# Designing a minibinder for a Bacteroidota nuclease-like domain

The surface covered by this binder consisted of a helical stretch and its neighboring loops, where phenylalanines and leucines lay among lysines and aspartates. It belonged to a Phage-Barnase-EndoU-ColicinE5/D-RelE like nuclease 3 domain-containing protein from Bacteroidota.

Target sequence: MKRKCKKIISTKDGTRAIYIDDENSAEILEYINRDDRHKKKFKFITDLILGKFKNTDLYDKEDIDDSCKDVTVMKFFKGQENDRIYCKEVKSDKGVFVVVAGILHTRKKSQKNSSKEKSLITKLGKYDYEV

The starting design, a helical minibinder of 94 residues: NEEEKNKVEITKEGLKAFIKALGKMIDKKKEIKKEFGFTEKEYKAYAEFKLFKILLANFDEKSVEEALKLIAKNFKISLKDLKKEFKEQIKELN

This is the structural model for those sequences.
């Protein structure tokens, strides 16, 4: 059964989009809308994604093995809260490049993935989104 | 010829926008870093993003070169690295 998500941002030409996981949407939406600082950080990270700008300090791969090749991460407030939103990159049937914000993980202690983070990345890697 | 005149006028307008944006990134650095919770490295990425968007709008090669030199100088970024990033961004848009 395919996992549900919904579009929250797209480019004008419709070729790239940001989606959000339906089951986790309340938690993720609260986080990215918590205050101006969170809204602006999310806006900038998504602007980079939609504009094809590469910056691994803000958006990077989390491909811990071949089953997680499409798992990525949005990095919030490095050196401070160090929060993460794990994402999955999906190509739609119509060829749209989609990034699904899938799982929020707050207060990452270090840059190295712990067993908790690896479990979340693996879990997200198994999701088959309907885009 | 008319095509060359039009290109010069577009580049001149783009250069004006670039200089205005560059000045804002220099003058408003502290405020923007606080508003976004940026590290120094993240602020440099933000400034690059804002300035690259202007440069991608039909600048001639000479004007792009001069603009990248200004970015490199004002944000203490390797010009070599910045040129590589800009070329990669052009490839991504094609």
């Amino acid at each position: 059964m395919k996992r549900k998500c919904k579009k929250i941002i797209s480019t004008k030409d419709g070729t790239r989009a940001i989606y959000i996981d339906d089951e986790n949407s309340a938690e993720i939406l609260e986080y990215i809308n918590r205050d101006d600082r969170h809204k602006k950080k999310f806006k900038f990270i998504t602007d980079l994604i939609l504009g094809k700008f590469k910056n691994t300090d803000l958006y990077d791969k989390e491909d811990i093995d071949d089953s997680c090749k499409d798992v990525t991460v949005m990095k919030f407030f490095k050196g401070q809260e160090n929060d993460r939103i794990y994402c999955k990159e999906v190509k739609s049937d119509k060829g749209v490049f989609v990034v699904v914000a899938g799982i929020l993980h707050t207060r990452k202690k270090s840059q190295k993935n712990s067993s908790k983070e690896k479990s979340l990345i693996t879990k997200l890697g198994k999701y088959d989104y309907e885009v | 010829n008319e095509e060359e005149k039009n290109k010069v006028e577009i580049t001149k307008e783009g250069l004006k926008a670039f200089i205005k944006a560059l000045g804002k990134m220099i003058d408003k650095k502290k405020e923007i870093k606080k508003e976004f919770g940026f590290t120094e490295k993240e602020y440099k990425a933000y400034a690059e993003f804002k300035l690259f968007k202007i440069l991608l709008a039909n600048f001639d090669e000479k004007s792009v070169e001069e603009a990248l030199k200004l970015i490199a100088k004002n944000f203490k970024i390797s010009l070599k690295d910045l040129k590589k990033e800009f070329k990669e961004q052009i490839k991504e848009l094609n």

The structures and binding effects described here may be plausible, but all were computed and none measured. Each candidate carried one swap made on the current lead, the best design up to that point.

## Helix 4, away from the target

The first candidate, K83→R in binder helix 4, was favored by the calculation and became the current lead. Neither lysine nor arginine kept a steady contact with the target, so the contacts did not explain the gain.

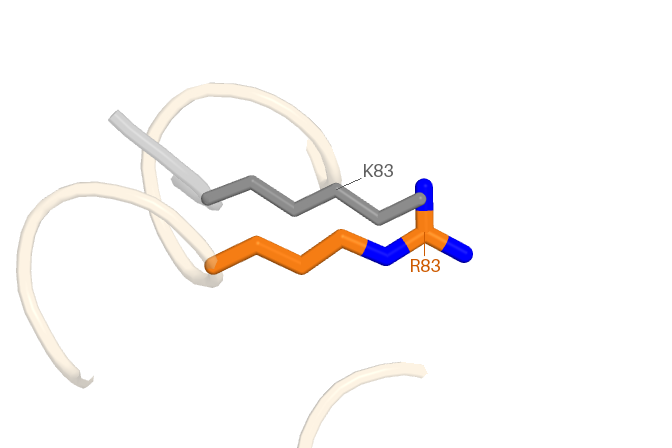
Binder swap K83→R, with the old side chain gray and the new one orange; target residues, blue in the close-ups, are too distant to appear here. These views use one predicted model apiece and draw its polar contacts as dashes; some don't hold up in repeat predictions, and the text doesn't count them.

## Helices 1 and 2, facing target K40 and F53

F36→E, at the end of binder helix 1, was far inferior by the score. The phenylalanine had rested against target K40, and with glutamate the complex could not be modelled reliably. An acid might seem a natural partner for lysine, but lysine also has a long hydrocarbon stem, which was probably what the ring used.

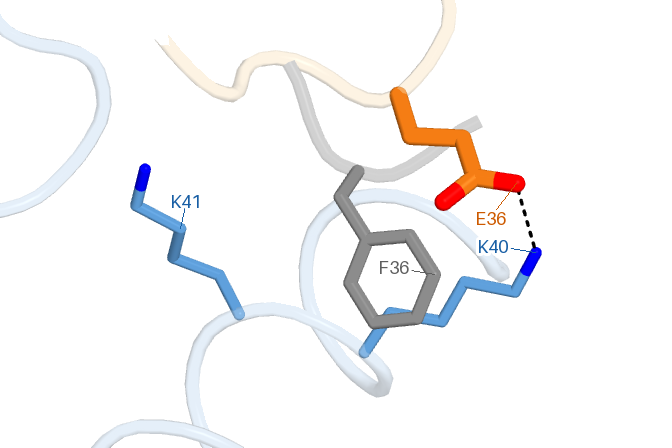
Binder swap F36→E, with target K40 and K41.

The calculation strongly disfavored F52→H in binder helix 2. The original ring had lain against target F53, whereas the histidine variant found no dependable placement. Histidine kept a ring but added polar nitrogens, which suggested that this spot needed a nonpolar surface.

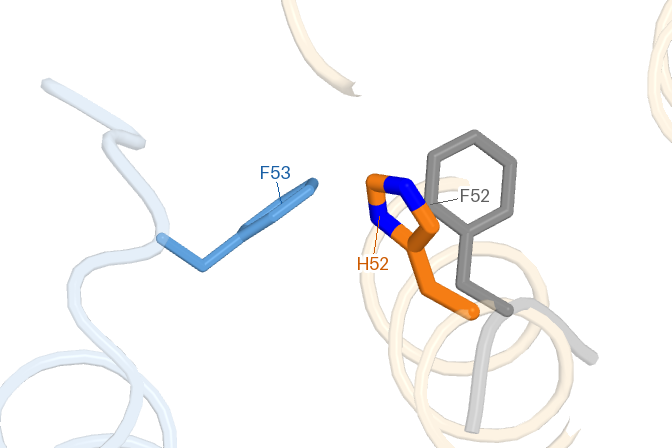
Binder swap F52→H beside target F53.

E35→N, in binder helix 1, was inferior by the score. Glutamate had formed a salt bridge with target K40, and the variant's position on the target was uncertain. The shorter, neutral asparagine presumably could not replace that charge pairing.

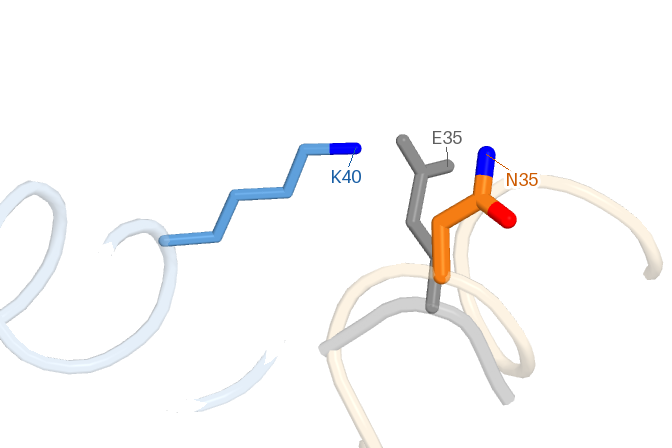
Binder swap E35→N beside target K40.

F52→M, in binder helix 2, was favored by the calculation and joined R83 in the current lead. Methionine pressed against target F53, as phenylalanine had. Taken with the histidine result, this implied that hydrophobicity mattered more than aromaticity, and the flexible chain may have fitted the target ring more comfortably.

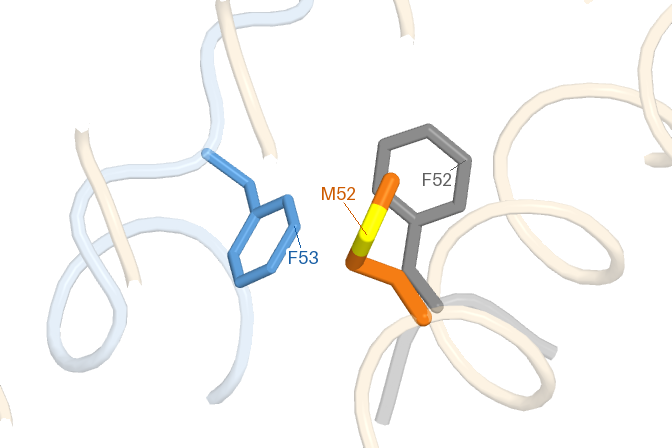
Binder swap F52→M beside target F53.

F49→P, in the middle of binder helix 2, proved far inferior by the score. The phenylalanine had nestled among target F44, D47, L48 and F53, and no trustworthy complex emerged with proline. The swap probably did double damage, removing a central hydrophobic anchor and inserting a residue that cannot donate a helix's backbone hydrogen bond.

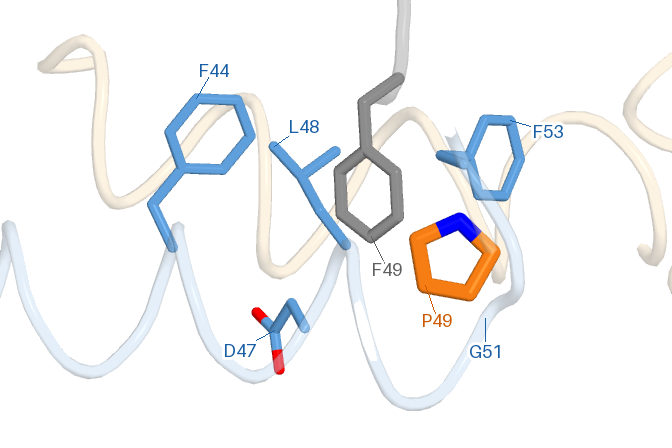
Binder swap F49→P laid onto the earlier design's pose, with target F44, D47, L48, G51 and F53.

Back in binder helix 1, F36→N was heavily disfavored by the calculation. The ring's contact with target K40 gave way to an uncertain binding arrangement. A charged and a neutral polar replacement had now fared alike, pointing to the loss of the large nonpolar side chain as the likely cause.

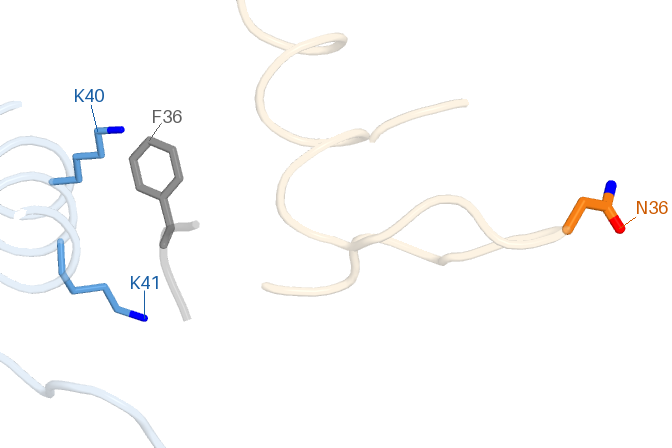
Binder swap F36→N, with target K40 and K41.

## Helix 4 and the loop after helix 1

E85→M, in binder helix 4, came out inferior by the score. In the current lead, the glutamate touched target F53, and methionine did the same. Extra hydrophobicity beside an aromatic ring thus brought no benefit, and the contacts did not account for the decline.

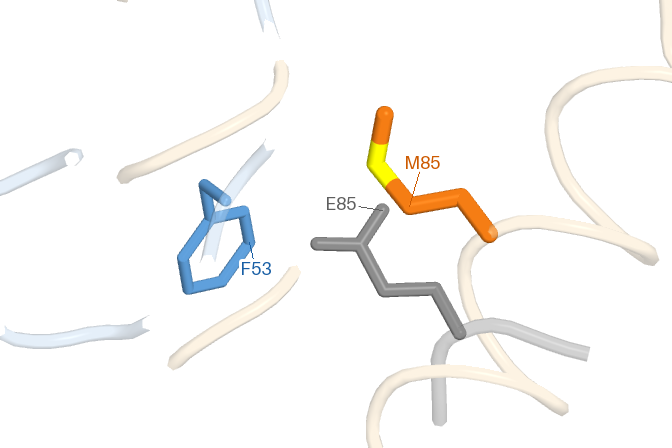
Binder swap E85→M beside target F53.

With E85→G, the candidate was roughly level by the score, and the current lead kept its glutamate. Glycine made no lasting contact with the target, so this position's packing against target F53 appeared dispensable.

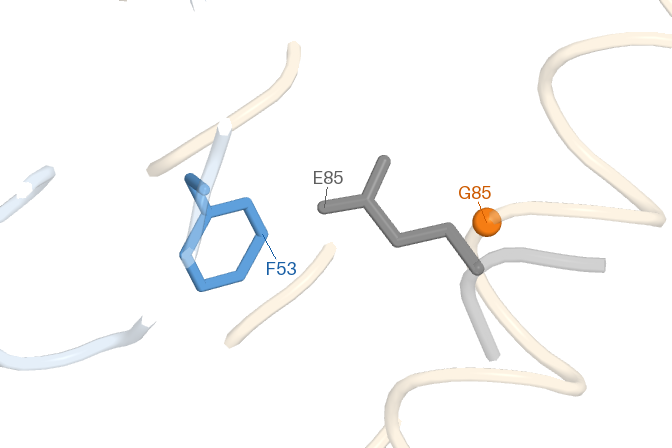
Binder swap E85→G beside target F53.

The calculation sharply disfavored G37→M, in the binder loop between helices 1 and 2. The glycine backbone had hydrogen-bonded to target Q80 in the starting design and to target K41 in the current lead. The methionine variant could not be placed with confidence. Glycine allows backbone angles that strain other residues, so a side chain here may have distorted the turn or crowded the target.

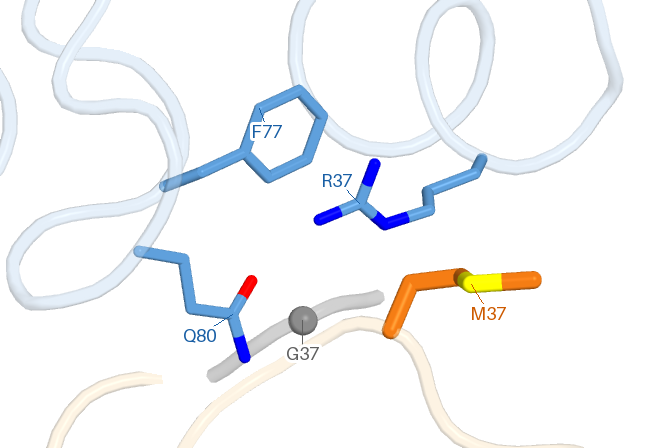
Binder swap G37→M, with target R37, F77 and Q80.

E85→L, in binder helix 4, was far inferior by the score. Where glutamate had met target F53, leucine left the binding geometry unresolved. Since glycine was tolerated while methionine and leucine were not, adding hydrophobic bulk seemed more costly than losing the acid, perhaps because it disturbed the packing around that target ring.

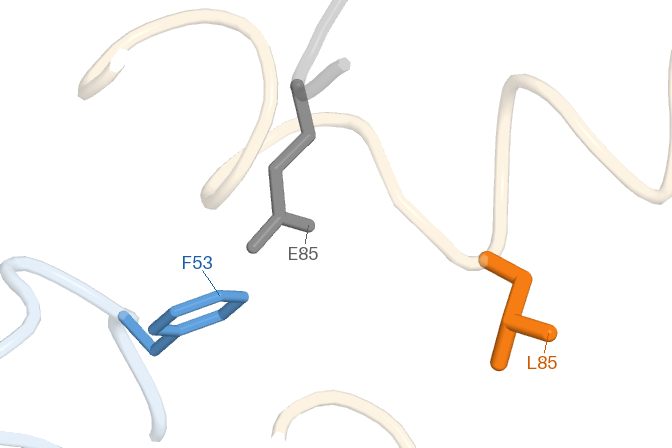
Binder swap E85→L laid onto the earlier design's pose, with target F53.

## Helix 2 and the scaffold behind the interface

E42→V, early in binder helix 2, was strongly disfavored by the calculation. Glutamate had paired its charge with target K41 while leaning on target L58, and valine yielded no reliable complex. Short and branched, valine cannot make a salt bridge and suits helices less well, and either shortcoming could have contributed.

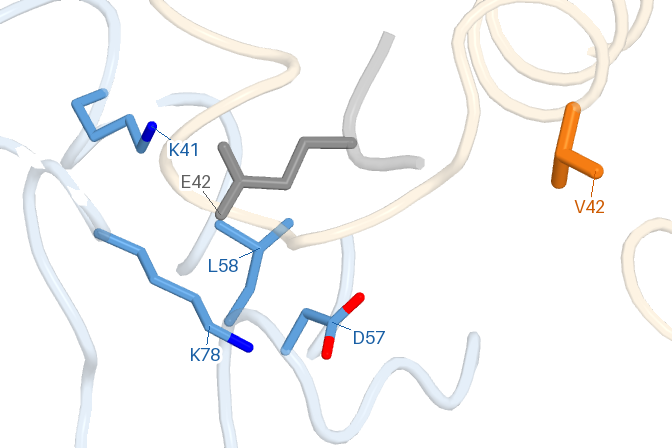
Binder swap E42→V laid onto the earlier design's pose, with target K41, D57, L58 and K78.

A67→L, in binder helix 3, was superior by the score and was carried forward with M52 and R83. Neither residue engaged the target consistently. Leucine may have improved packing within the binder, although the interface contacts offered no explanation.

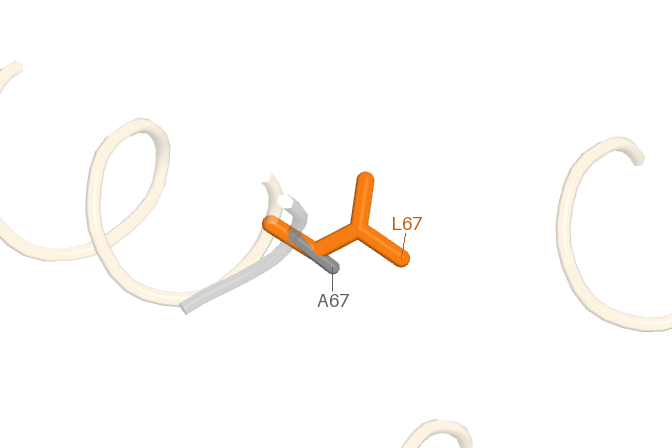
Binder swap A67→L, with no target residue near enough to draw.

I26→P, in binder helix 1, was greatly disfavored by the calculation. Isoleucine had no persistent target contact, yet the variant lacked a credible bound arrangement. Proline probably disrupted the helix that presented binder E35 and F36 to the target.

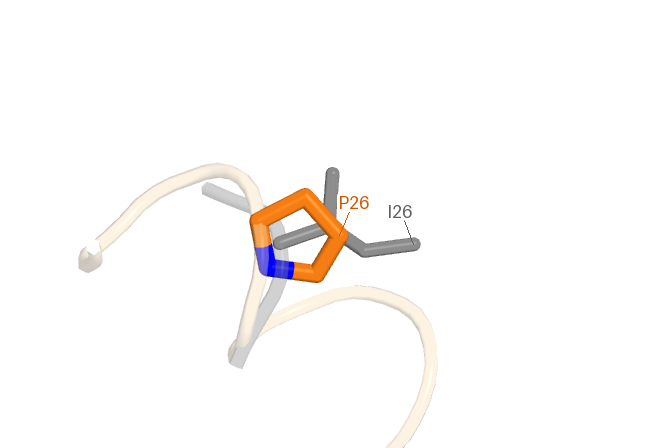
Binder swap I26→P, with no target residue near enough to draw.

## Around the target's G51 to F53 segment

K53→A, in binder helix 2, turned out far inferior by the score. This lysine had packed against target F53 at the start but only grazed it in the current lead. Even so, alanine left the binder's placement in doubt. So light a contact hardly explained the loss, and the long, charged side chain may have had a role within the binder.

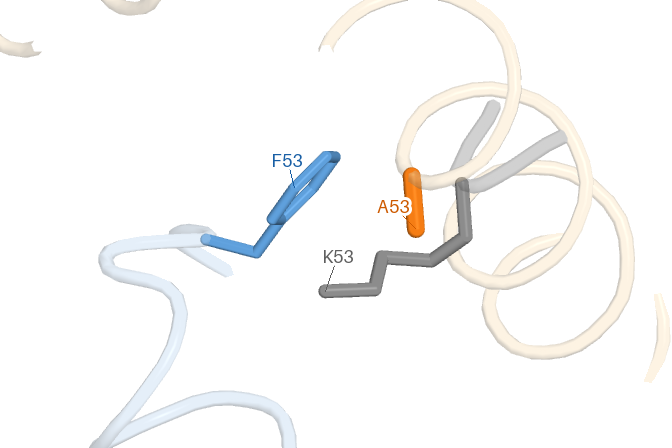
Binder swap K53→A beside target F53.

The calculation heavily disfavored Q89→T in binder helix 4. Glutamine had hydrogen-bonded to the backbone of target G51 and K52 and lain against target F53, while threonine gave no dependable model of the complex. Threonine is also polar, but it was probably too short to reach those backbone groups.

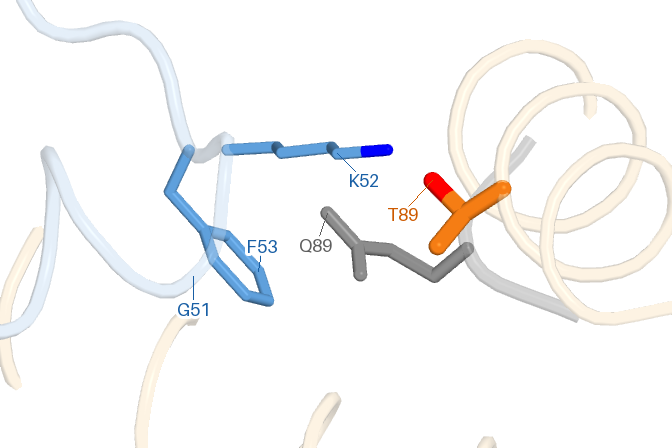
Binder swap Q89→T, with target G51, K52 and F53.

## The loop between helices 1 and 2

T39→Y, in the binder loop, was far inferior by the score. Threonine had sat against target K78 in the current lead, and the tyrosine variant had no well-defined position on the target. The large ring may not have fitted the space available.

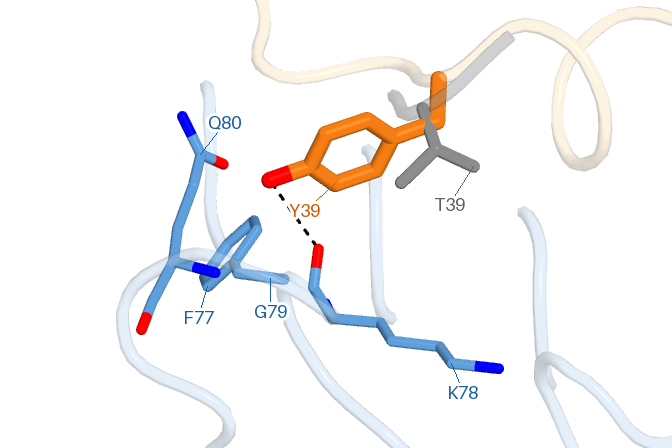
Binder swap T39→Y, with target F77, K78, G79 and Q80.

In the same loop, F38→L was favored by the calculation and entered the current lead. Leucine packed against target K41 and F44, just as phenylalanine had. The unchanged partners did not explain the gain, though a smaller hydrophobic side chain may have settled more easily against them.

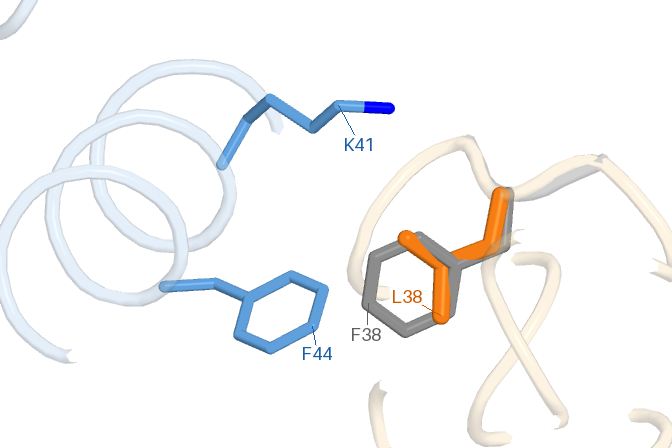
Binder swap F38→L, with target K41 and F44.

## The interface as a whole

The best design combined F38→L/F52→M/A67→L/K83→R. It was far superior to the start by the score, and its interface was predicted with confidence.

Final sequence: NEEEKNKVEITKEGLKAFIKALGKMIDKKKEIKKEFGLTEKEYKAYAEFKLMKILLANFDEKSVEELLKLIAKNFKISLKDLRKEFKEQIKELN

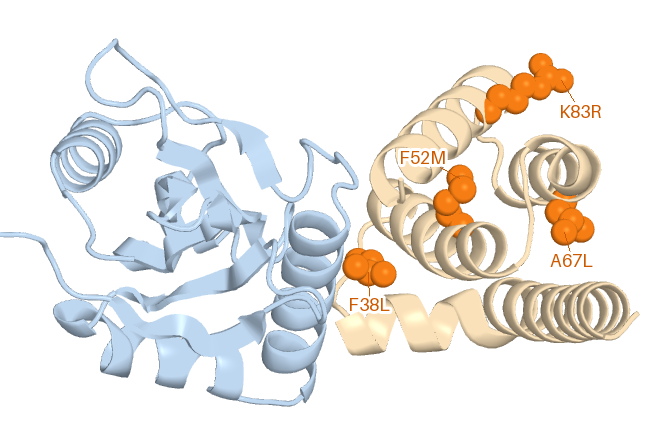
The final complex, with the target pale blue, the binder pale orange and the side chains that differ from the start as orange spheres.

The predictions favored a binder with a nonpolar center covering target F44, L48 and F53. Binder F49 spanned that patch, with F36, L38 and the untested Y46 against target F44, and M52 against target F53. Leucine and methionine were preferred to phenylalanine at binder positions 38 and 52 respectively, while polar replacements at 36 and 52 were disfavored.

Around that center, the calculation favored acids at binder positions 35 and 42 to pair with target K40 and K41, glycine at binder position 37, and the reach of binder Q89 to the target backbone. Further salt bridges, never varied, joined binder K41 to target D57 and binder E92 to target K52. Away from the interface, binder L67 and R83 helped for reasons that remained unclear.

On the binder, the predictions argued for avoiding proline within helices, large side chains at 37 and 39, hydrophobic bulk at 85, and trimming K53 to alanine.